# Interface edits in a minibinder against a putative bacterial endonuclease

The target is a bacterial putative restriction endonuclease domain-containing protein.

Target sequence: MSMSSQARYRQPDPEPSQDGIIHFSGVSWDDYERLLVMRGDHSAPRIAYLEGEVEIMSPSQTHESIKSLIGCLVETYCLERDIVFSTYGSWTLMDKARNRGAEPDECYVFGTEAAERPHLAIEVVWTHGRIDKLEIYRQLGVAEVWYWRQGLIQPYCLRGERYEPVSESQVLPGLDLPLLMRFIDEPTTSQAIRGYRDALRGDERG

Starting binder sequence: MELFDEDELREHLDEEEFEEAMKLNENAEHIEEMAKNNGFKDYEDFVEFMGSFSGGEDKYQRLKKKLR

Co-folded model of the target and the binder:
């Protein structure tokens, strides 16, 4: 039996770039809508609005990679548990009467019925912004919001008119978030998906 | 102030494209005022700054290329 192999070869990662973030004050609702028209139907930059404050975020490749990976793992869970879902990406969620809007990194509607708002929104916090997205979402009625920060996912569940941190997803009951988070650091998305899927199916010998 | 000359738009665009381009012109003054209130020189300065943060073209950049 020969020798242990060396550690997996790894090229140095490029320096991760920060998200581009700018903040505007004194922005009318009409000007917020004009910004959305100017941006068009692209997923970036993402635009958030809260009572005259605008935050425009251009996600870095690292931000997008983390978002895409988390989404893939959520979708893997749903497929393995026969949970019906639809993805809506950076759905522009807005309410003029409540003077707010935001575009999540990713979002989902579960089940077969149409929904006015997603059940789950995912927010990757790679670069700190100024607008509290939970303040926006609570008035829009998004049932659950996940924040990813520094390798950890914290779900927030809407209880009445406020979000509360929870240890288990309420929109995906039975989901083992610690297990899911173990696959976020896999070298490729396909390895993360396969590893998580295999873990969800359990050890055939156990 | 117009981002694109109206006569040039009519010459190069069909009616639907023209109406969309005219909306960009109408919005530009409002966006420019907002941008100036937030530290930008003019509309072009804002659009160039926004482009440095995103990988996609906005409607203004696409129309600019079409009219070349």
């Amino acid at each position: 039996m020969s020798m242990s192999s060396q550690a997996r070869y790894r090229q140095p990662d490029p320096e991760p770039s920060q998200d581009g973030i700018i903040h505007f004050s004194g922005v009318s609702w009409d000007d917020y809508e004009r910004l959305l028209v100017m941006r068009g139907d692209h997923s970036a930059p993402r635009i958030a609005y809260l009572e005259g404050e605008v935050e425009i975020m251009s996600p870095s490749q690292t931000h997008e990679s983390i978002k895409s990976l988390i989404g893939c793992l959520v979708e893997t869970y749903c497929l393995e548990r026969d949970i019906v879902f639809s993805t809506y990406g950076s759905w522009t969620l807005m309410d003029k009467a409540r003077n707010r809007g935001a575009e999540p990194d990713e979002c989902y509607v579960f089940g077969t019925e149409a929904a006015e708002r997603p059940h789950l929104a995912i927010e990757v916090v790679w670069t700190h912004g100024r607008i509290d997205k939970l303040e926006i979402y609570r008035q829009l009625g998004v049932a659950e919001v996940w924040y990813w920060r520094q390798g950890l996912i914290q779900p927030y569940c809407l209880r009445g008119e406020r979000y509360e941190p929870v240890s288990e997803s309420q929109v995906l009951p039975g989901l083992d978030l610690p297990l899911l988070m173990r696959f976020i650091d896999e070298p490729t998305t396909s390895q993360a998906i396969r590893g998580y899927r295999d873990a969800l199916r359990g050890d055939e010998r156990g | 102030m117009e981002l694109f000359d109206e006569d040039e738009l009519r010459e190069h665009l069909d009616e639907e494209e023209f109406e969309e381009a005219m909306k960009l012109n109408e919005n530009a003054e409002h966006i420019e005022e907002m941008a100036k209130n937030n530290g930008f020189k003019d509309y072009e300065d804002f659009v160039e700054f926004m482009g440095s943060f995103s990988g996609g073209e906005d409607k203004y950049q696409r129309l600019k290329k079409k009219l070349r």

Every structure and binding outcome here is computed, not measured.

## Candidate 1: S54G

The starting binder is the first template, the best design so far on which edits are made. S54G removes a helix 3 side chain that grazes target P45 and S58. The candidate scores below the template and is set aside. No reliable binding pose emerges, but glycine's flexibility may loosen the helix.

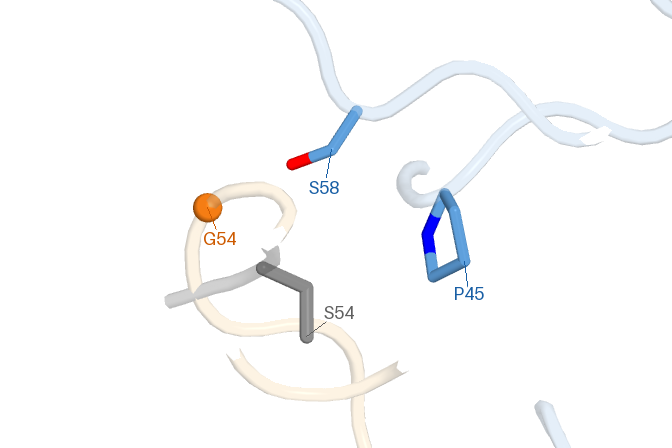
S54G laid onto the template's pose near target P45 and S58, with the old side chain gray, the new residue orange and target residues blue. Only one of the repeated predictions is pictured each time, with dashes for its possible hydrogen bonds; the text counts only contacts that most of the models share.

## Candidate 2: H30L and F46L

Leucine replaces binder H30, which rests against target R34 from helix 2, and binder F46, which meets target F24, L35 and M38 from helix 3. The pair underperforms in silico and is dropped. Its placement is uncertain. Leucine may fill the hydrophobic patch less fully than phenylalanine, though neither edit is isolated.

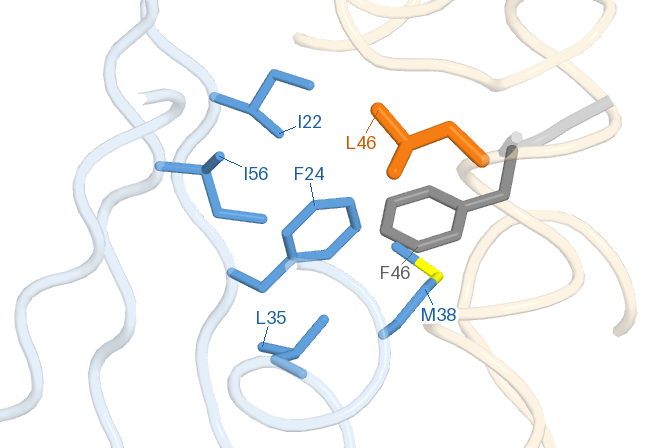
F46L among target I22, F24, L35, M38 and I56.

## Candidate 3: H30Q and I31W

Both edited helix 2 residues touch target R34, and binder I31 also reaches target L35. The template scores above this candidate and stays. The new contacts cannot be read with confidence. Tryptophan may be too bulky for the isoleucine's space, but the glutamine could also contribute.

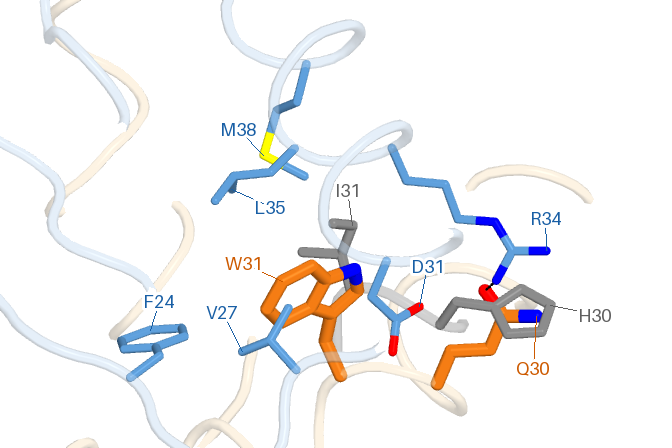
I31W and H30Q with target F24, V27, D31, R34, L35 and M38.

## Candidate 4: N27G

Binder N27, in helix 2, lies against target R34. Replacing it with glycine is predicted to destabilize the complex, so the asparagine stays. The candidate has no dependable pose. Losing the arginine contact and weakening the helix are both plausible costs.

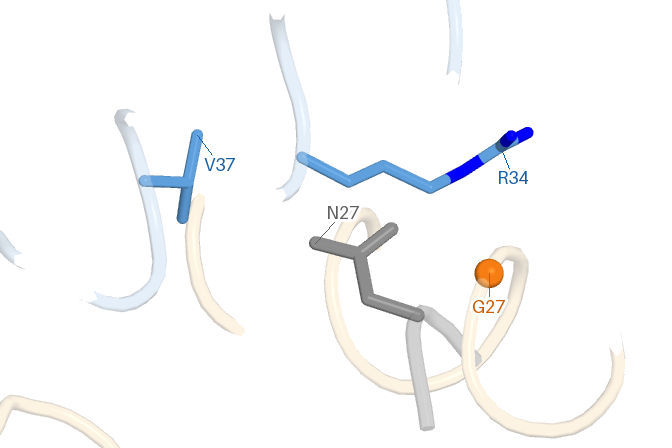
N27G beside target R34 and V37.

## Candidate 5: N27Q and N38T

Two helix 2 asparagines change: N27 touches target R34, while N38 meets target F24 and hydrogen-bonds to the backbone of target S25. The candidate underperforms in silico and is discarded. Its binding mode is unresolved. Threonine, short and β-branched, may miss the hydrogen bond and suit the helix poorly, although either edit could be responsible.

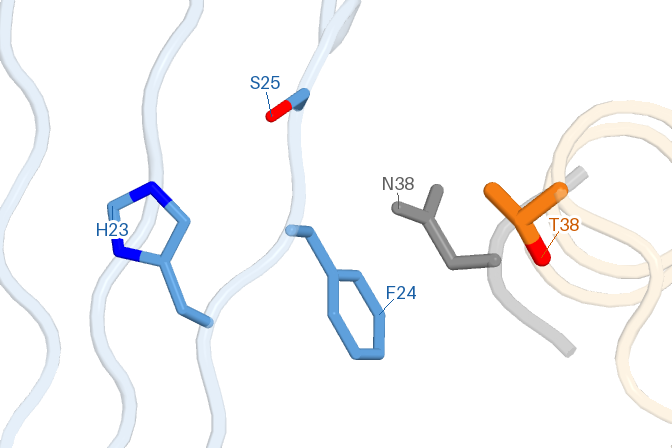
N38T laid onto the template's pose, near target H23, F24 and S25.

## Candidate 6: M34Y and N38Y

Binder M34 nestles against target F24, V27 and L35, and binder N38, a turn along helix 2, meets target F24 and S25. With tyrosine at both, the candidate scores below the template and is not kept. No trustworthy arrangement is predicted. Two large rings might crowd the surface around target F24.

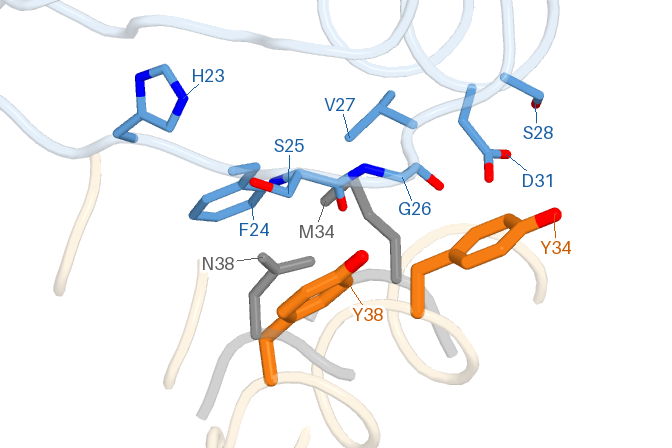
M34Y and N38Y laid onto the template's pose, with target residues including F24, S25, V27 and D31.

## Candidate 7: F46E

Glutamate replaces the helix 3 ring that contacts target F24, L35 and M38. The edit is predicted to destabilize the complex and is rejected. Although the pose is uncertain, a likely reason is the cost of burying a charge among nonpolar side chains.

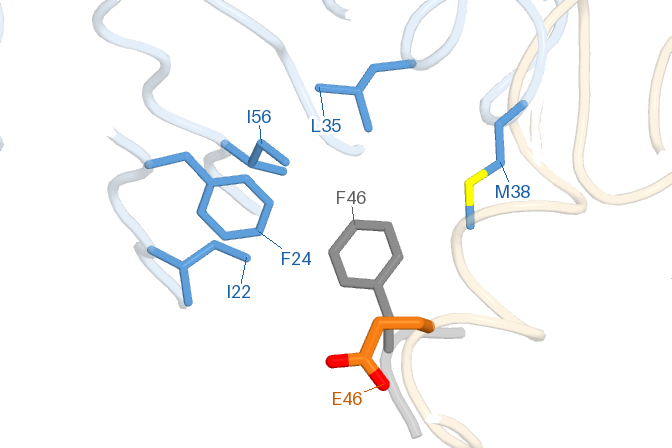
F46E laid onto the template's pose, among target I22, F24, L35, M38 and I56.

## Candidate 8: N27Y and Y43E

Binder N27 contacts target R34, and binder Y43, in helix 3, only brushes target M38. Together the edits underperform in silico, leaving the template unchanged. Without a credible pose, contacts cannot show whether the added bulk or the added charge is responsible.

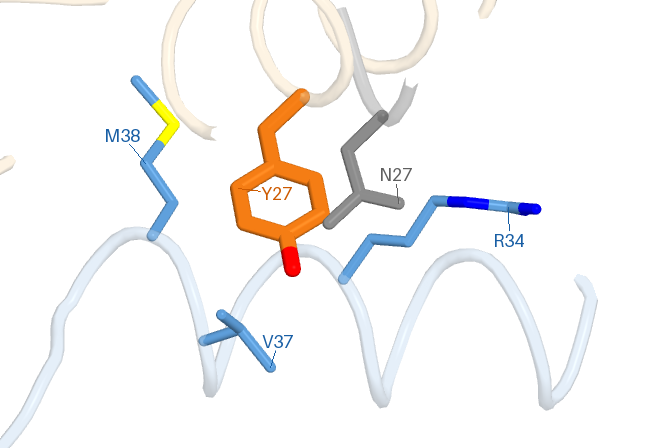
N27Y near target R34, V37 and M38.

## Candidate 9: F53L

Binder F53, late in helix 3, lies against target G20, I22 and S58, and its backbone hydrogen-bonds to that serine. The leucine candidate scores above the template and replaces it. L53 keeps the hydrogen bond and the contacts with target G20 and S58, but leaves target I22. A smaller hydrophobic group may fit more easily here, though the contacts alone do not explain the gain.

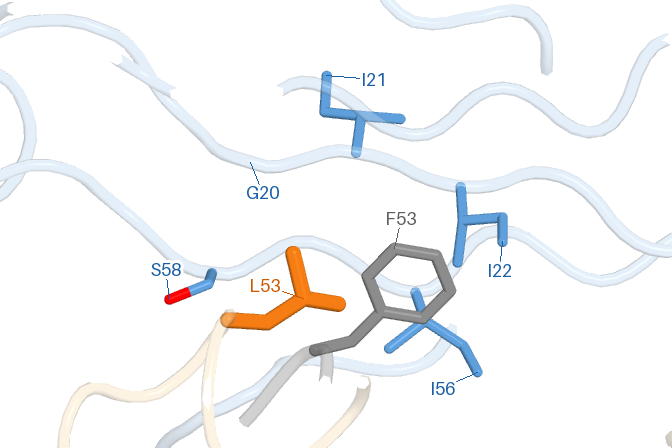
F53L with target G20, I21, I22, I56 and S58.

## Candidate 10: M34F

In the template carrying F53L, binder M34 touches target F24, V27, D31 and L35. Phenylalanine here underperforms in silico, and methionine is retained. The binder cannot be placed reliably. In this background, a rigid ring may adapt to the patch less readily than a flexible chain.

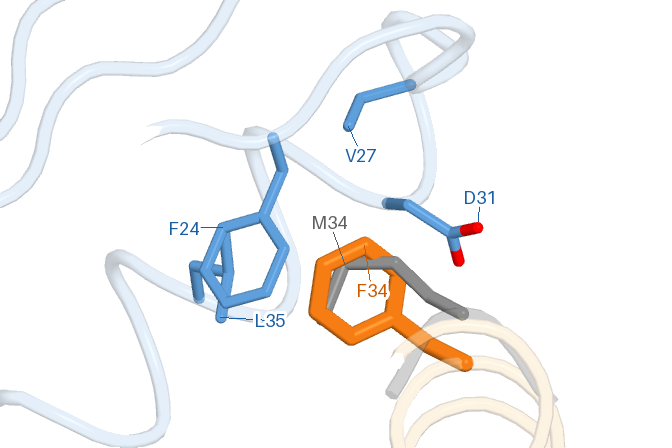
M34F facing target F24, V27, D31 and L35.

## Candidate 11: D58L

Binder D58, in the loop after helix 3, makes only glancing contact with target M38. D58L is predicted to stabilize the complex greatly and joins F53L in the template.

L58 leans on target R39. Elsewhere, binder M50 gains contact with target P45, binder S54 meets target H42, and the backbone of binder E57 hydrogen-bonds to that histidine. Binder L53 loses its hydrogen bond to target S58. Leucine probably covers the nonpolar stem of the arginine, helping the binder's loop settle against the target.

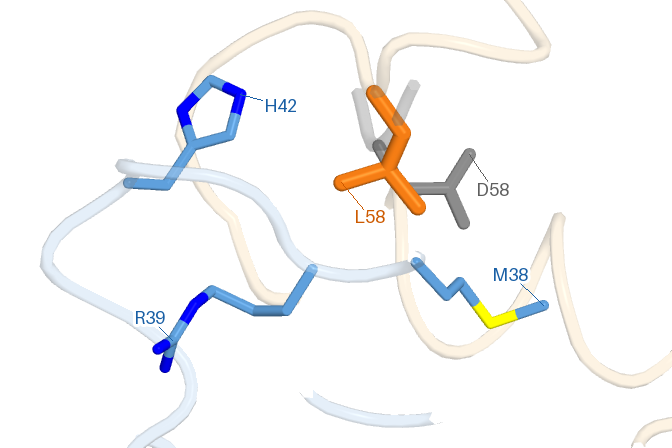
D58L beside target M38, R39 and H42.

## Candidate 12: L53G

Binder L53 now contacts target P45 and S58. With glycine in its place, the candidate scores far below the template, which stands.

The pose shifts, and the G53 backbone hydrogen-bonds to target H42. Binder F49 gains target I56 and binder S54 bonds to the backbone of target M38, but binder S54 and E57 release target H42, and binder I31 leaves target L35. A hydrophobic side chain at binder position 53 seems to hold this end of the helix in register.

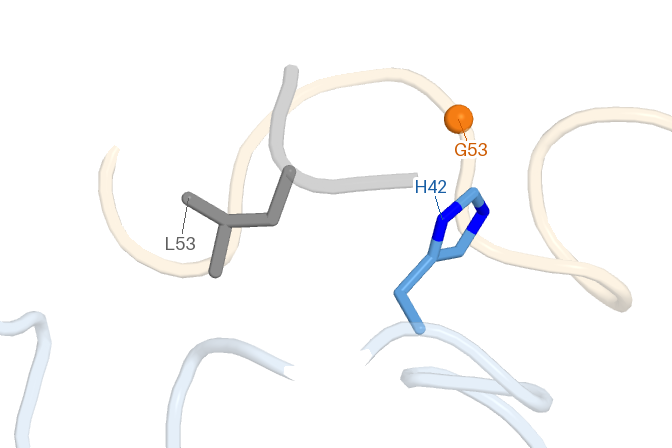
L53G near target H42, with the old binder laid onto the new pose.

## Candidate 13: H30P

Proline replaces the helix 2 histidine that rests on target R34. The candidate underperforms in silico by a wide margin and is dropped. P30 still touches the arginine, but the binder moves, losing the hydrogen bond from its N38 to target S25 and the contact from its S54 to target H42. Proline lacks the amide hydrogen a helix needs, so distortion is the likely cause.

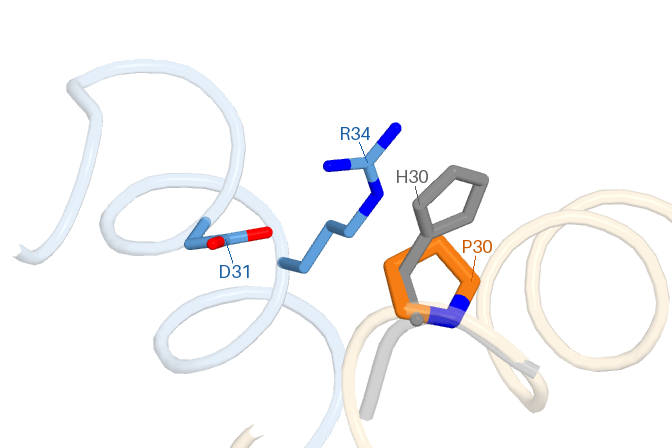
H30P near target D31 and R34, with the old binder laid onto the new pose.

## Candidate 14: M34F and K59P

Binder M34 contacts target F24, V27 and L35, while K59, at the start of binder helix 4, has no consistent partner. The pair outperforms the template in silico, and both edits are carried forward.

F34 keeps the methionine's partners, and P59 meets target R39 and G40. Binder L53 regains its backbone hydrogen bond to target S58. Binder N27 and N38 lose hydrogen bonds to target R34 and S25, respectively, and binder I31 leaves target L35. Proline is well tolerated at the start of a helix and may steady the adjoining loop. However, M34F alone scores below an earlier template that lacks L58, and K59P is never tried alone, so the credit cannot be divided.

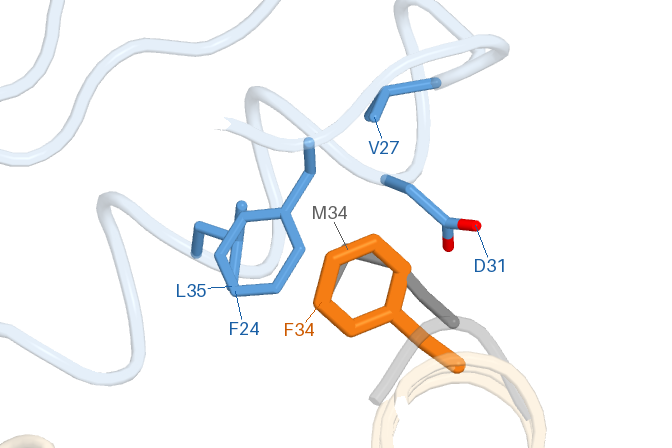
M34F among target F24, V27, D31 and L35.

## Candidate 15: V47A

Alanine shortens binder V47, a helix 3 contact for target M38. The candidate scores about level with the template, which is kept. A47 only skims that methionine, and binder M50 loses touch with it. Meanwhile binder S54 hydrogen-bonds to the backbone of target A44, and binder L58 reaches target H42, perhaps offsetting the losses.

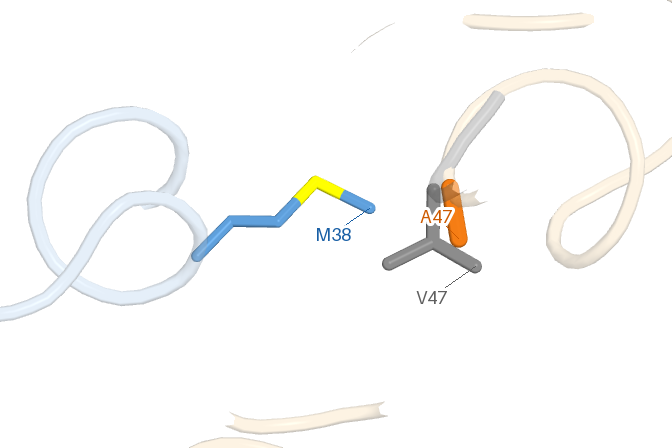
V47A next to target M38.

## Candidate 16: N38M and L58H

Binder N38 touches target F24, and binder L58 lies along target R39. Editing both is predicted to destabilize the complex severely, so neither edit is kept. No convincing pose remains. The more polar histidine may forfeit leucine's fit against the arginine, consistent with candidate 11, but N38M may share the blame.

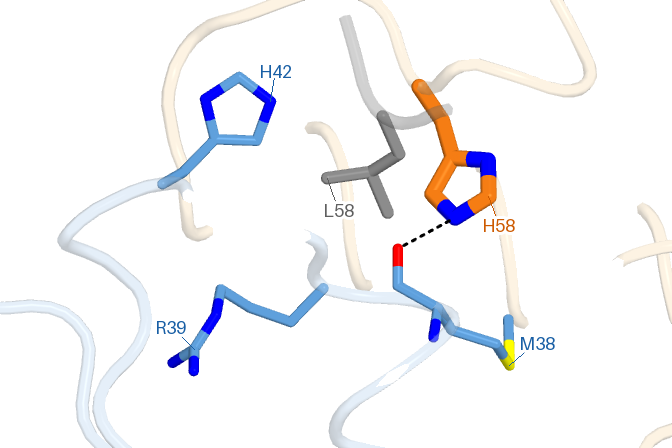
L58H with target M38, R39 and H42.

## Candidate 17: H30A

This edit trims the binder histidine beside target R34 to alanine. Predicted stability is essentially unchanged, and the template stays. A30 still touches the arginine, and binder F34 adds target D31. The histidine ring appears dispensable, which supports a backbone explanation for the effect of proline here.

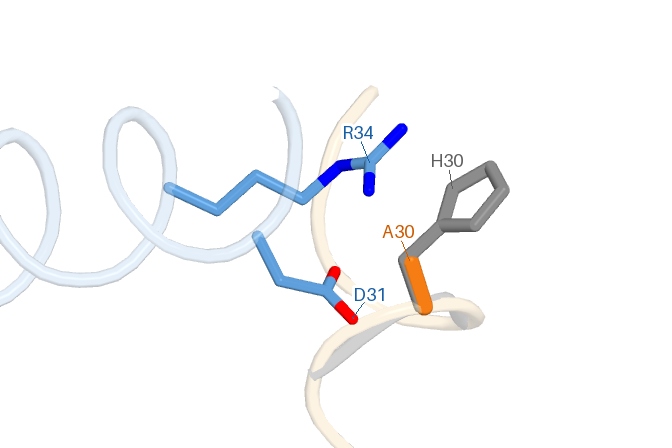
H30A beside target D31 and R34.

## Candidate 18: F40Y

Binder F40, in the loop between helices 2 and 3, sits against target F24. Tyrosine performs much like the template in silico and is not adopted. Y40 keeps the same contact, suggesting that the ring does the work and the hydroxyl adds little.

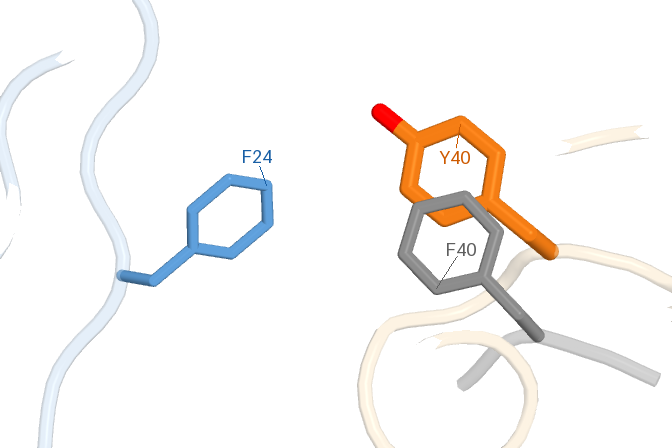
F40Y against target F24.

## The best design and what the target favors

Candidate 14, carrying M34F, F53L, D58L and K59P, ranks highest. It scores far above the starting binder, and its interface is predicted with confidence.

Final binder sequence: MELFDEDELREHLDEEEFEEAMKLNENAEHIEEFAKNNGFKDYEDFVEFMGSLSGGELPYQRLKKKLR

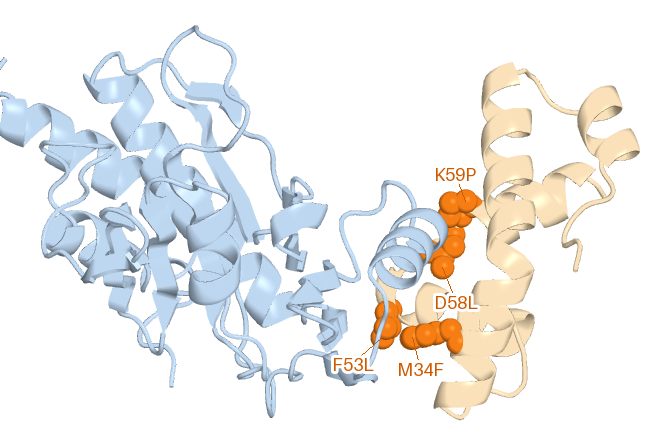
The whole final complex, with the target pale blue, the binder pale orange and side chains that differ from the start as orange spheres.

The predictions favor a hydrophobic binder face over target I22, F24, V27, L35, M38 and I56. Binder F34, F40, F46 and F49 supply rings, supported by I31 and M50. At the edge of this face, they prefer leucine to phenylalanine or glycine at binder position 53, near target P45 and S58. The largest predicted gain comes from leucine at binder position 58, against target R39, so a charged target residue need not call for an opposite charge. Binder P59 extends that contact to target G40 and is favored together with F34.

Alanine at binder position 30 or 47 and tyrosine at 40 are tolerated. The predictions disfavor glycine at binder helix positions 27, 53 and 54, proline within helix 2, and a negative charge at 46. Every candidate replacing binder N38 also scores below its template, though always with a second edit, so keeping that asparagine is the cautious choice.